How does a small protein grip a surface where greasy side chains lie among charged ones and stretches of exposed backbone? Covering the nonpolar parts releases water, but any polar group buried along with them needs a new partner. That is the problem posed by this site on an antibiotic biosynthesis monooxygenase from Erwiniaceae, which spans helices, a loop and strands.

The target sequence, possibly one domain of the protein, is: MSDKSIMVVATFAAATGKGNELYDVLNRCVAPSRLEEGNVHYDLYRSVENSDLFLFHETWKSADAIELHESQPHFQALLAGVKDLLAAPPVITKM

The starting binder is a nanobody: QVQLQESGGGLVQAGGSLRLSCAASGNTYGLYLMGWYRQAPGKEREFVAAILGEDITFYADSVKGRFTISRDNAKNTVYLQMNSLKPEDTAVYYCASGFLAYWGQGTQVTVSS

Residues are numbered sequentially along each chain, without an antibody numbering scheme, and CDR1 to CDR3 are the nanobody's binding loops. All structures and effects on binding here are computed, not measured, and may be mistaken.

Problem: What happens when the mutation F58I puts a branched side chain in place of a ring in CDR2?

Solution: Predicted affinity is far lower. In the starting design, the binder's F58 lies against target loop residues L86, A88 and P89, whereas the mutant cannot be placed reliably on the target. Isoleucine is also hydrophobic, so the ring's breadth or flatness probably matters. F58 stays.

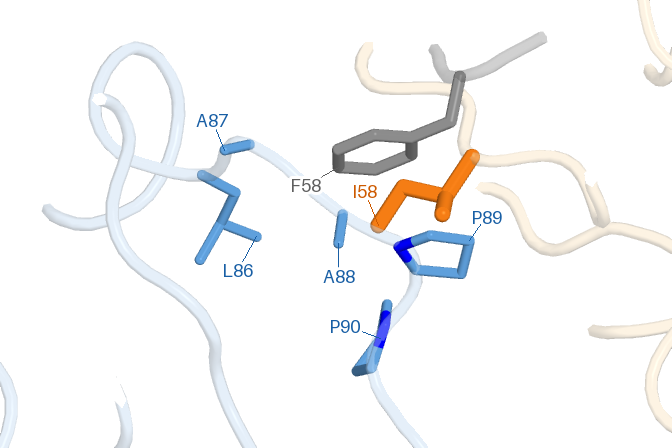
F58I beside target L86, A87, A88, P89 and P90, with the old side chain gray, the new one orange and target residues blue. The close-ups each come from a single predicted structure, whose polar contacts are dashed; the text follows the consensus of the predictions, so the two can differ.

Problem: How does Y32D in CDR1 fare together with F58A in CDR2?

Solution: The pair comes out far behind in the prediction and is dropped. The binder's Y32 normally touches target E70, F75, L79 and I92. Aspartate would bring a negative charge near a glutamate and three nonpolar residues, while alanine removes the ring from the target loop. No dependable binding arrangement emerges, and either mutation could be responsible.

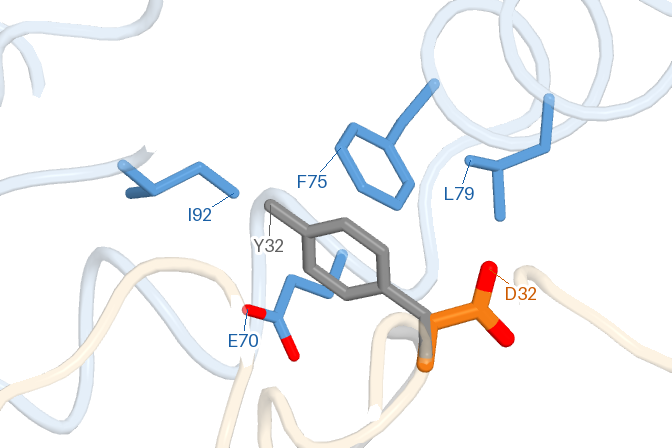
Y32D laid onto the earlier design's pose, with target E70, F75, L79 and I92.

Problem: What if F58I is combined with Y102Q in CDR3?

Solution: This mutant is far inferior to the starting design by the score. The binder's Y102 only grazes target K94, and glutamine there evidently cannot make up for losing the ring at position 58. The modelled complex is again uncertain, and neither mutation is kept.

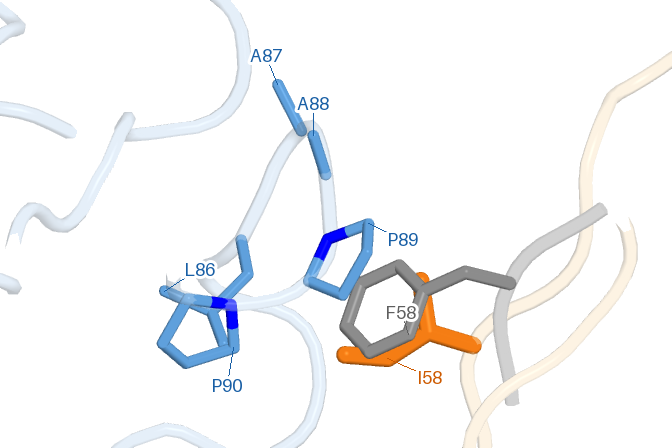
F58I with target L86, A87, A88, P89 and P90.

Problem: What follows from Y32N and F58L, an amide in CDR1 and a leucine in CDR2?

Solution: Together they are expected to hurt greatly, so the starting design stands. Asparagine is neutral but probably too short and polar to cover target F75, L79 and I92, and leucine offers target P89 no flat face. With no trustworthy pose, these remain inferences from the old contacts.

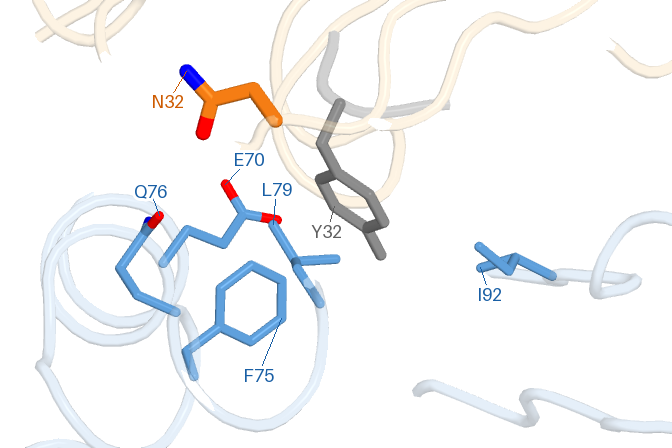
Y32N among target E70, F75, Q76, L79 and I92.

Problem: Does it make a difference to introduce Y29R in CDR1 and G98L in CDR3?

Solution: Predicted affinity is about the same, and the pair is not adopted. The binder's Y29 rests on target A63, I66 and E67, while arginine contacts only E67, forming a salt bridge. Leucine at 98, like glycine, merely brushes target I92. Elsewhere, the binder loses the G30 backbone hydrogen bond to target E70 and the F99 contact with target V8. Gains and losses may simply cancel.

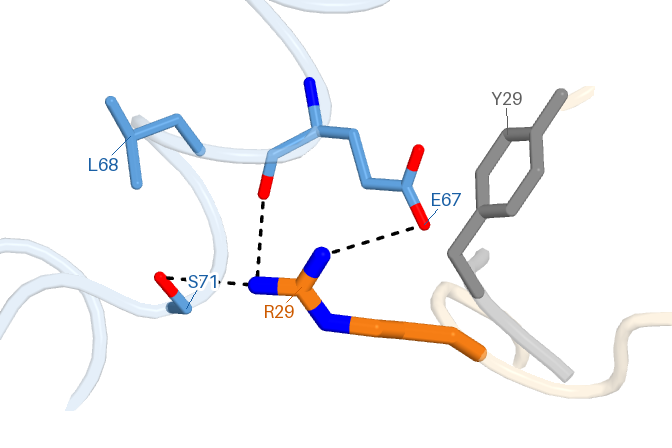
Y29R with target E67, L68 and S71, the old binder laid onto the new pose.

Problem: What is the effect of enlarging two CDR3 residues through F99Y and A101W?

Solution: The pair is expected to enhance affinity. Tyrosine keeps phenylalanine's contacts with target V8 and I92, reaches K94 as well, and forms a hydrogen bond to E70. Tryptophan also leans on target K94, where alanine had no consistent partner. Broader coverage of the strands is a plausible reason, though the credit cannot be divided. Both mutations enter the best design so far.

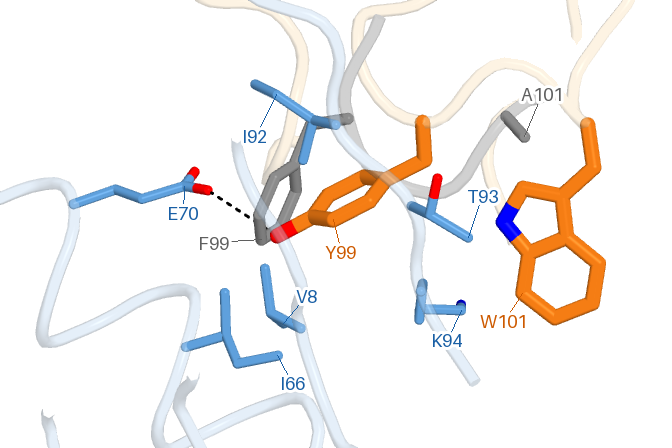
F99Y and A101W with target V8, I66, E70, I92, T93 and K94.

Problem: How does this design respond to L33K, which adds a positive charge to CDR1?

Solution: It comes out behind in the prediction. The binder's L33 sits against target P90, and lysine trades that packing for a hydrogen bond to the proline's backbone. The bond probably does not repay the lost nonpolar contact and the cost of stripping water from a charge. Leucine is retained.

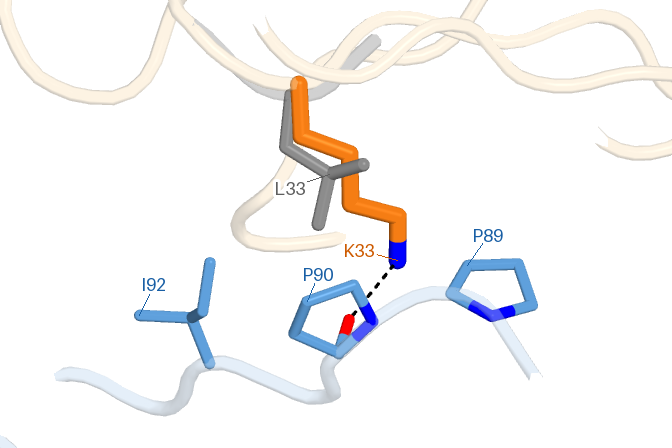
L33K near target P89, P90 and I92.

Problem: And what does a lysine do in CDR3, as G98K?

Solution: Predicted affinity is much higher, and K98 joins the best design so far. Glycine hardly reaches target I92, but lysine lies along target E70 and forms a salt bridge with it. The neighborhood adjusts too: the binder's Q1 backbone and N27 engage target E67, Y29 moves from target A63 and E67 to E70, and G30 loses its hydrogen bond to E70. Charge pairing is the likely benefit, which fits the lack of gain with leucine here, although that mutant also carried Y29R.

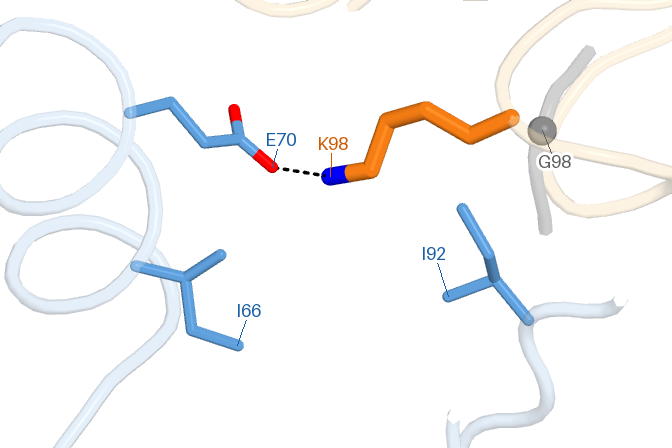
G98K with target I66, E70 and I92.

Problem: What comes of I56Y with F58L, which adds one ring to CDR2 and removes another?

Solution: The combination is expected to reduce affinity sharply and is discarded. Tyrosine keeps isoleucine's contacts with target V82 and K83, adds D84 and L86, and forms a hydrogen bond to the L86 backbone. Leucine, however, touches only target P89, where F58 covers L86 through P89. The binder's Y32 and W101 also lose interactions with target I92, as does Y99 with V91. Local gains apparently cannot offset a looser fit across the site.

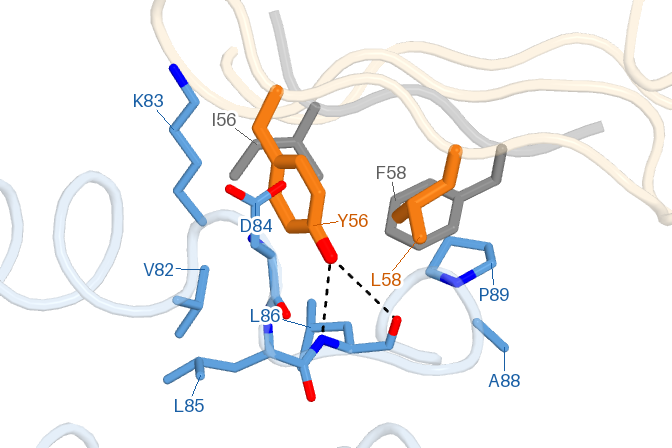
I56Y and F58L with target V82, K83, D84, L85, L86, A88 and P89.

Problem: How does the small, polar side chain of L52S suit CDR2?

Solution: By the score, it is far inferior. The binder's L52 touches just target P90 in the best design so far, yet with serine no convincing complex is modelled. That contact alone hardly explains so large an effect; leucine may also support its own loop or exclude water. It stays.

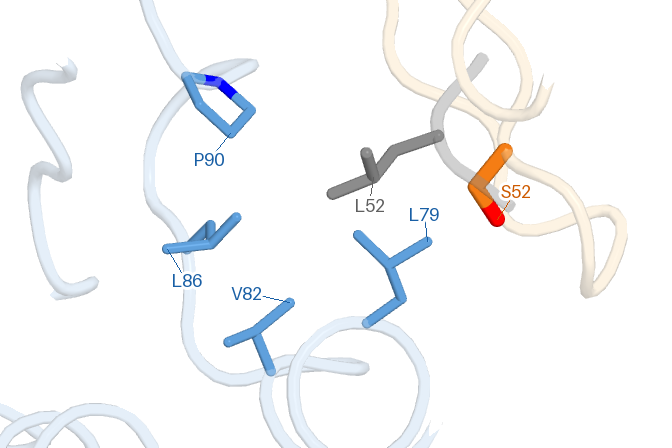
L52S with target L79, V82, L86 and P90.

Problem: What does I56R, a long and charged replacement in CDR2, do to the design?

Solution: It is expected to help, and is carried forward. Isoleucine lies against target V82 and K83. Arginine gives up V82, stays against K83, and donates hydrogen bonds to the target backbone at K83 and L86. A positive residue beside a lysine may look unpromising, but its partners are backbone carbonyls, which are often available near the end of a helix and probably account for the gain.

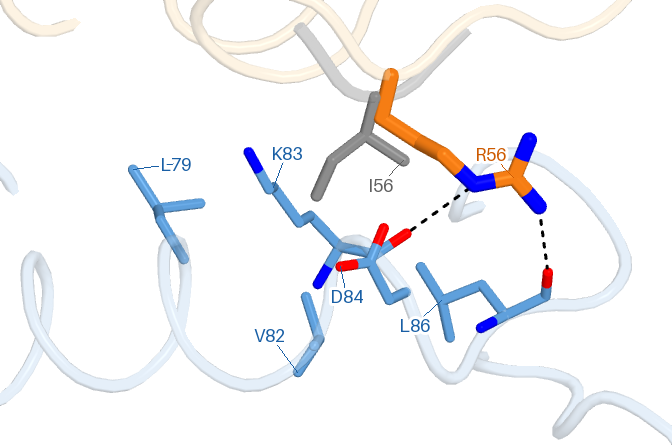
I56R with target L79, V82, K83, D84 and L86.

Problem: What if CDR2 receives a larger nonpolar residue through L52F?

Solution: The mutant comes out level in the prediction. Phenylalanine extends leucine's contact with target P90 to L79, V82, K83 and L86, so the contacts do not explain the tie. There seems to be room for a ring, but touching more residues need not improve a design. L52 remains.

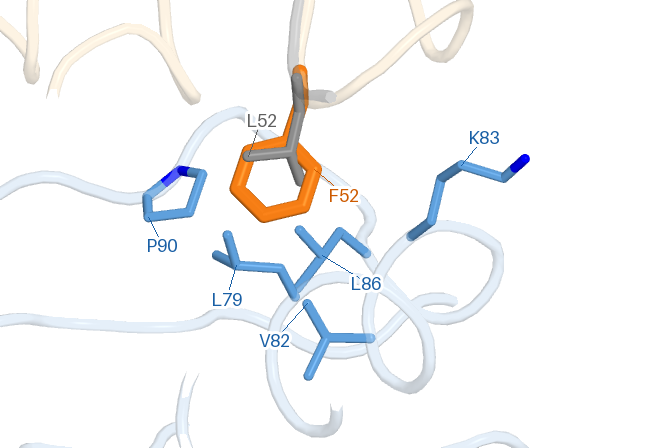
L52F with target L79, V82, K83, L86 and P90.

Problem: How does F58L in CDR2 behave on its own?

Solution: Predicted affinity is far lower than for the best design so far. The ring's contacts with target L86, A87, A88 and P89 give way to an uncertain pose. This mutation alone could therefore account for the earlier pairs containing it, leaving Y32N and I56Y unjudged. Phenylalanine is kept.

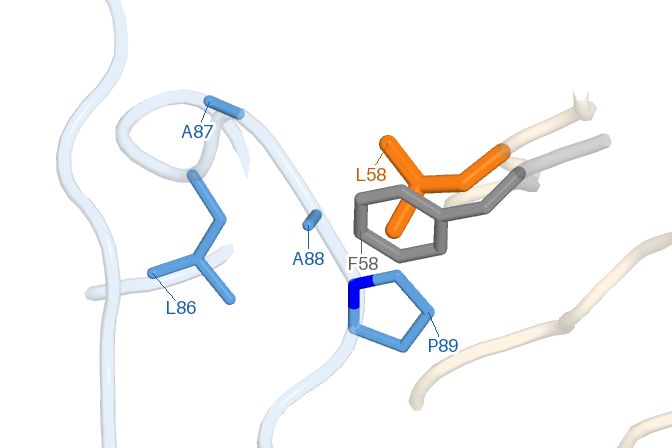
F58L beside target L86, A87, A88 and P89.

Problem: What results from replacing two tyrosines, with Y29V in CDR1 and Y99R in CDR3?

Solution: The pair is expected to hurt badly and is set aside. At this stage the binder's Y29 meets target E70 and S71, and its Y99 covers target V91 and I92. Valine may fall short of the helix, and arginine would put a charge on a nonpolar strand surface. The mutant has no reliable placement to tell these explanations apart.

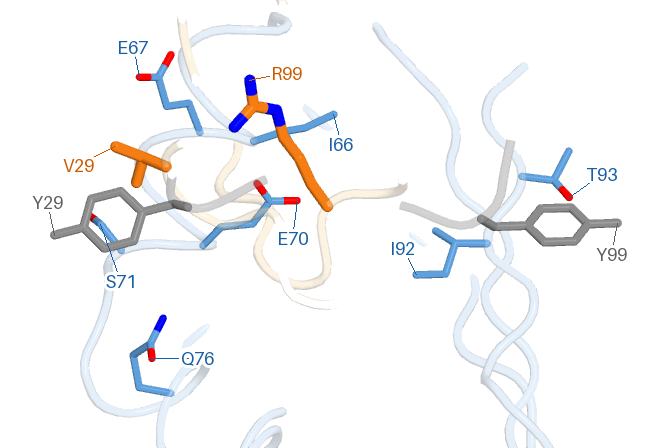
Y99R and Y29V laid onto the earlier design's pose, with target I66, E67, E70, S71, Q76, I92 and T93.

Problem: How do Y29H in CDR1 and L52M in CDR2 fare together?

Solution: They come out far behind in the prediction, and neither is kept. Histidine preserves the contacts with target E70 and S71, methionine adds target V82 and L86 to P90, and the binder's N27 gains a hydrogen bond to target E67. The visible loss is between the binder's Y99 and target I92. It may matter, but the contacts leave the size of the drop unexplained.

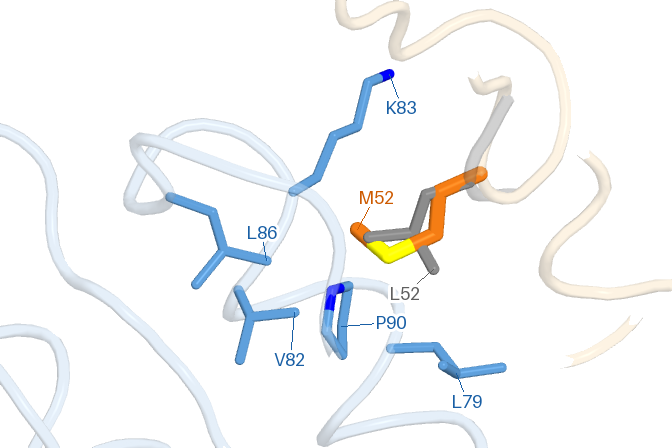
L52M with target L79, V82, K83, L86 and P90.

Problem: What happens when Y32R exchanges a CDR1 ring for a positive charge?

Solution: This is expected to reduce affinity greatly, so tyrosine stays. The binder's Y32 spans target E70, F75, L79 and I92. Arginine could in principle pair with the glutamate, but no credible pose results. As aspartate and asparagine also appear only in poorly rated mutants, this mostly nonpolar patch seems to prefer the ring.

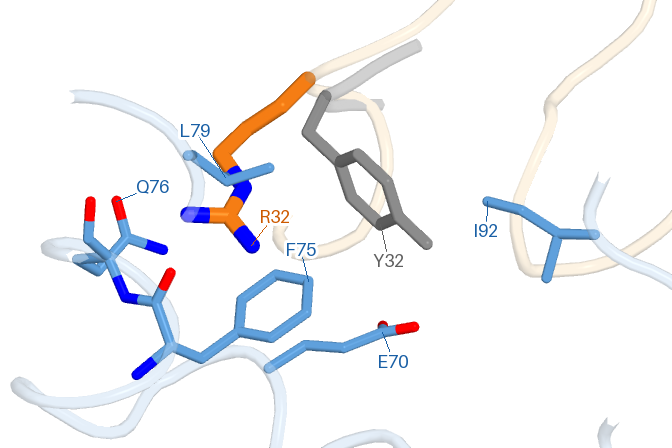
Y32R laid onto the earlier design's pose, with target E70, F75, Q76, L79 and I92.

The best design overall carries I56R, G98K, F99Y and A101W. It is far superior to the start by the score, and its interface is modelled with confidence.

Its sequence is: QVQLQESGGGLVQAGGSLRLSCAASGNTYGLYLMGWYRQAPGKEREFVAAILGEDRTFYADSVKGRFTISRDNAKNTVYLQMNSLKPEDTAVYYCASKYLWYWGQGTQVTVSS

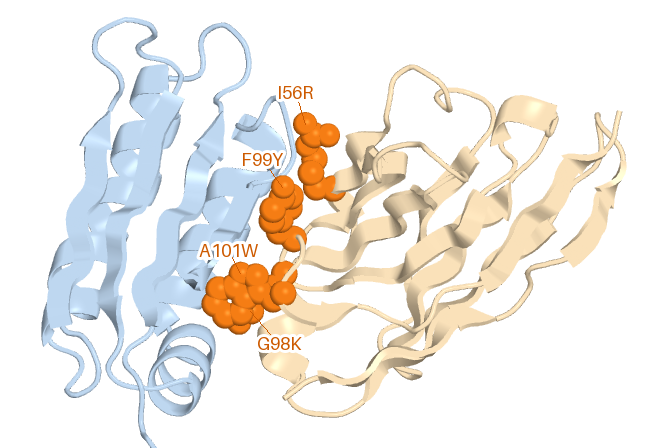
The whole final complex, with the target pale blue, the binder pale orange and the side chains that differ from the start as orange spheres.

For this target, the predictions favor a binder built around two aromatic residues: Y32 against target F75, L79 and I92, and F58 across the target loop from L86 to P89. They favor nonpolar side chains at binder positions 33 and 52, beside target P90, with leucine or phenylalanine acceptable at 52. The binder's F47 and A50 also touch target P89, though neither is tested. Over the strands, the preferred pair is Y99 and W101, which together cover target V8, V91, I92 and K94, with W101 also reaching target I66 and bonding to the I92 backbone.

Around this core, the predictions favor long positive side chains with specific partners: K98 for target E70, and R56 for the target backbone at K83 and L86, alongside the unchanged salt bridge from binder D55 to target K83. They argue against aliphatic replacements for F58, charges at 32 or 33, and serine at 52, and they suggest caution with any change that draws the binder's rings away from target I92.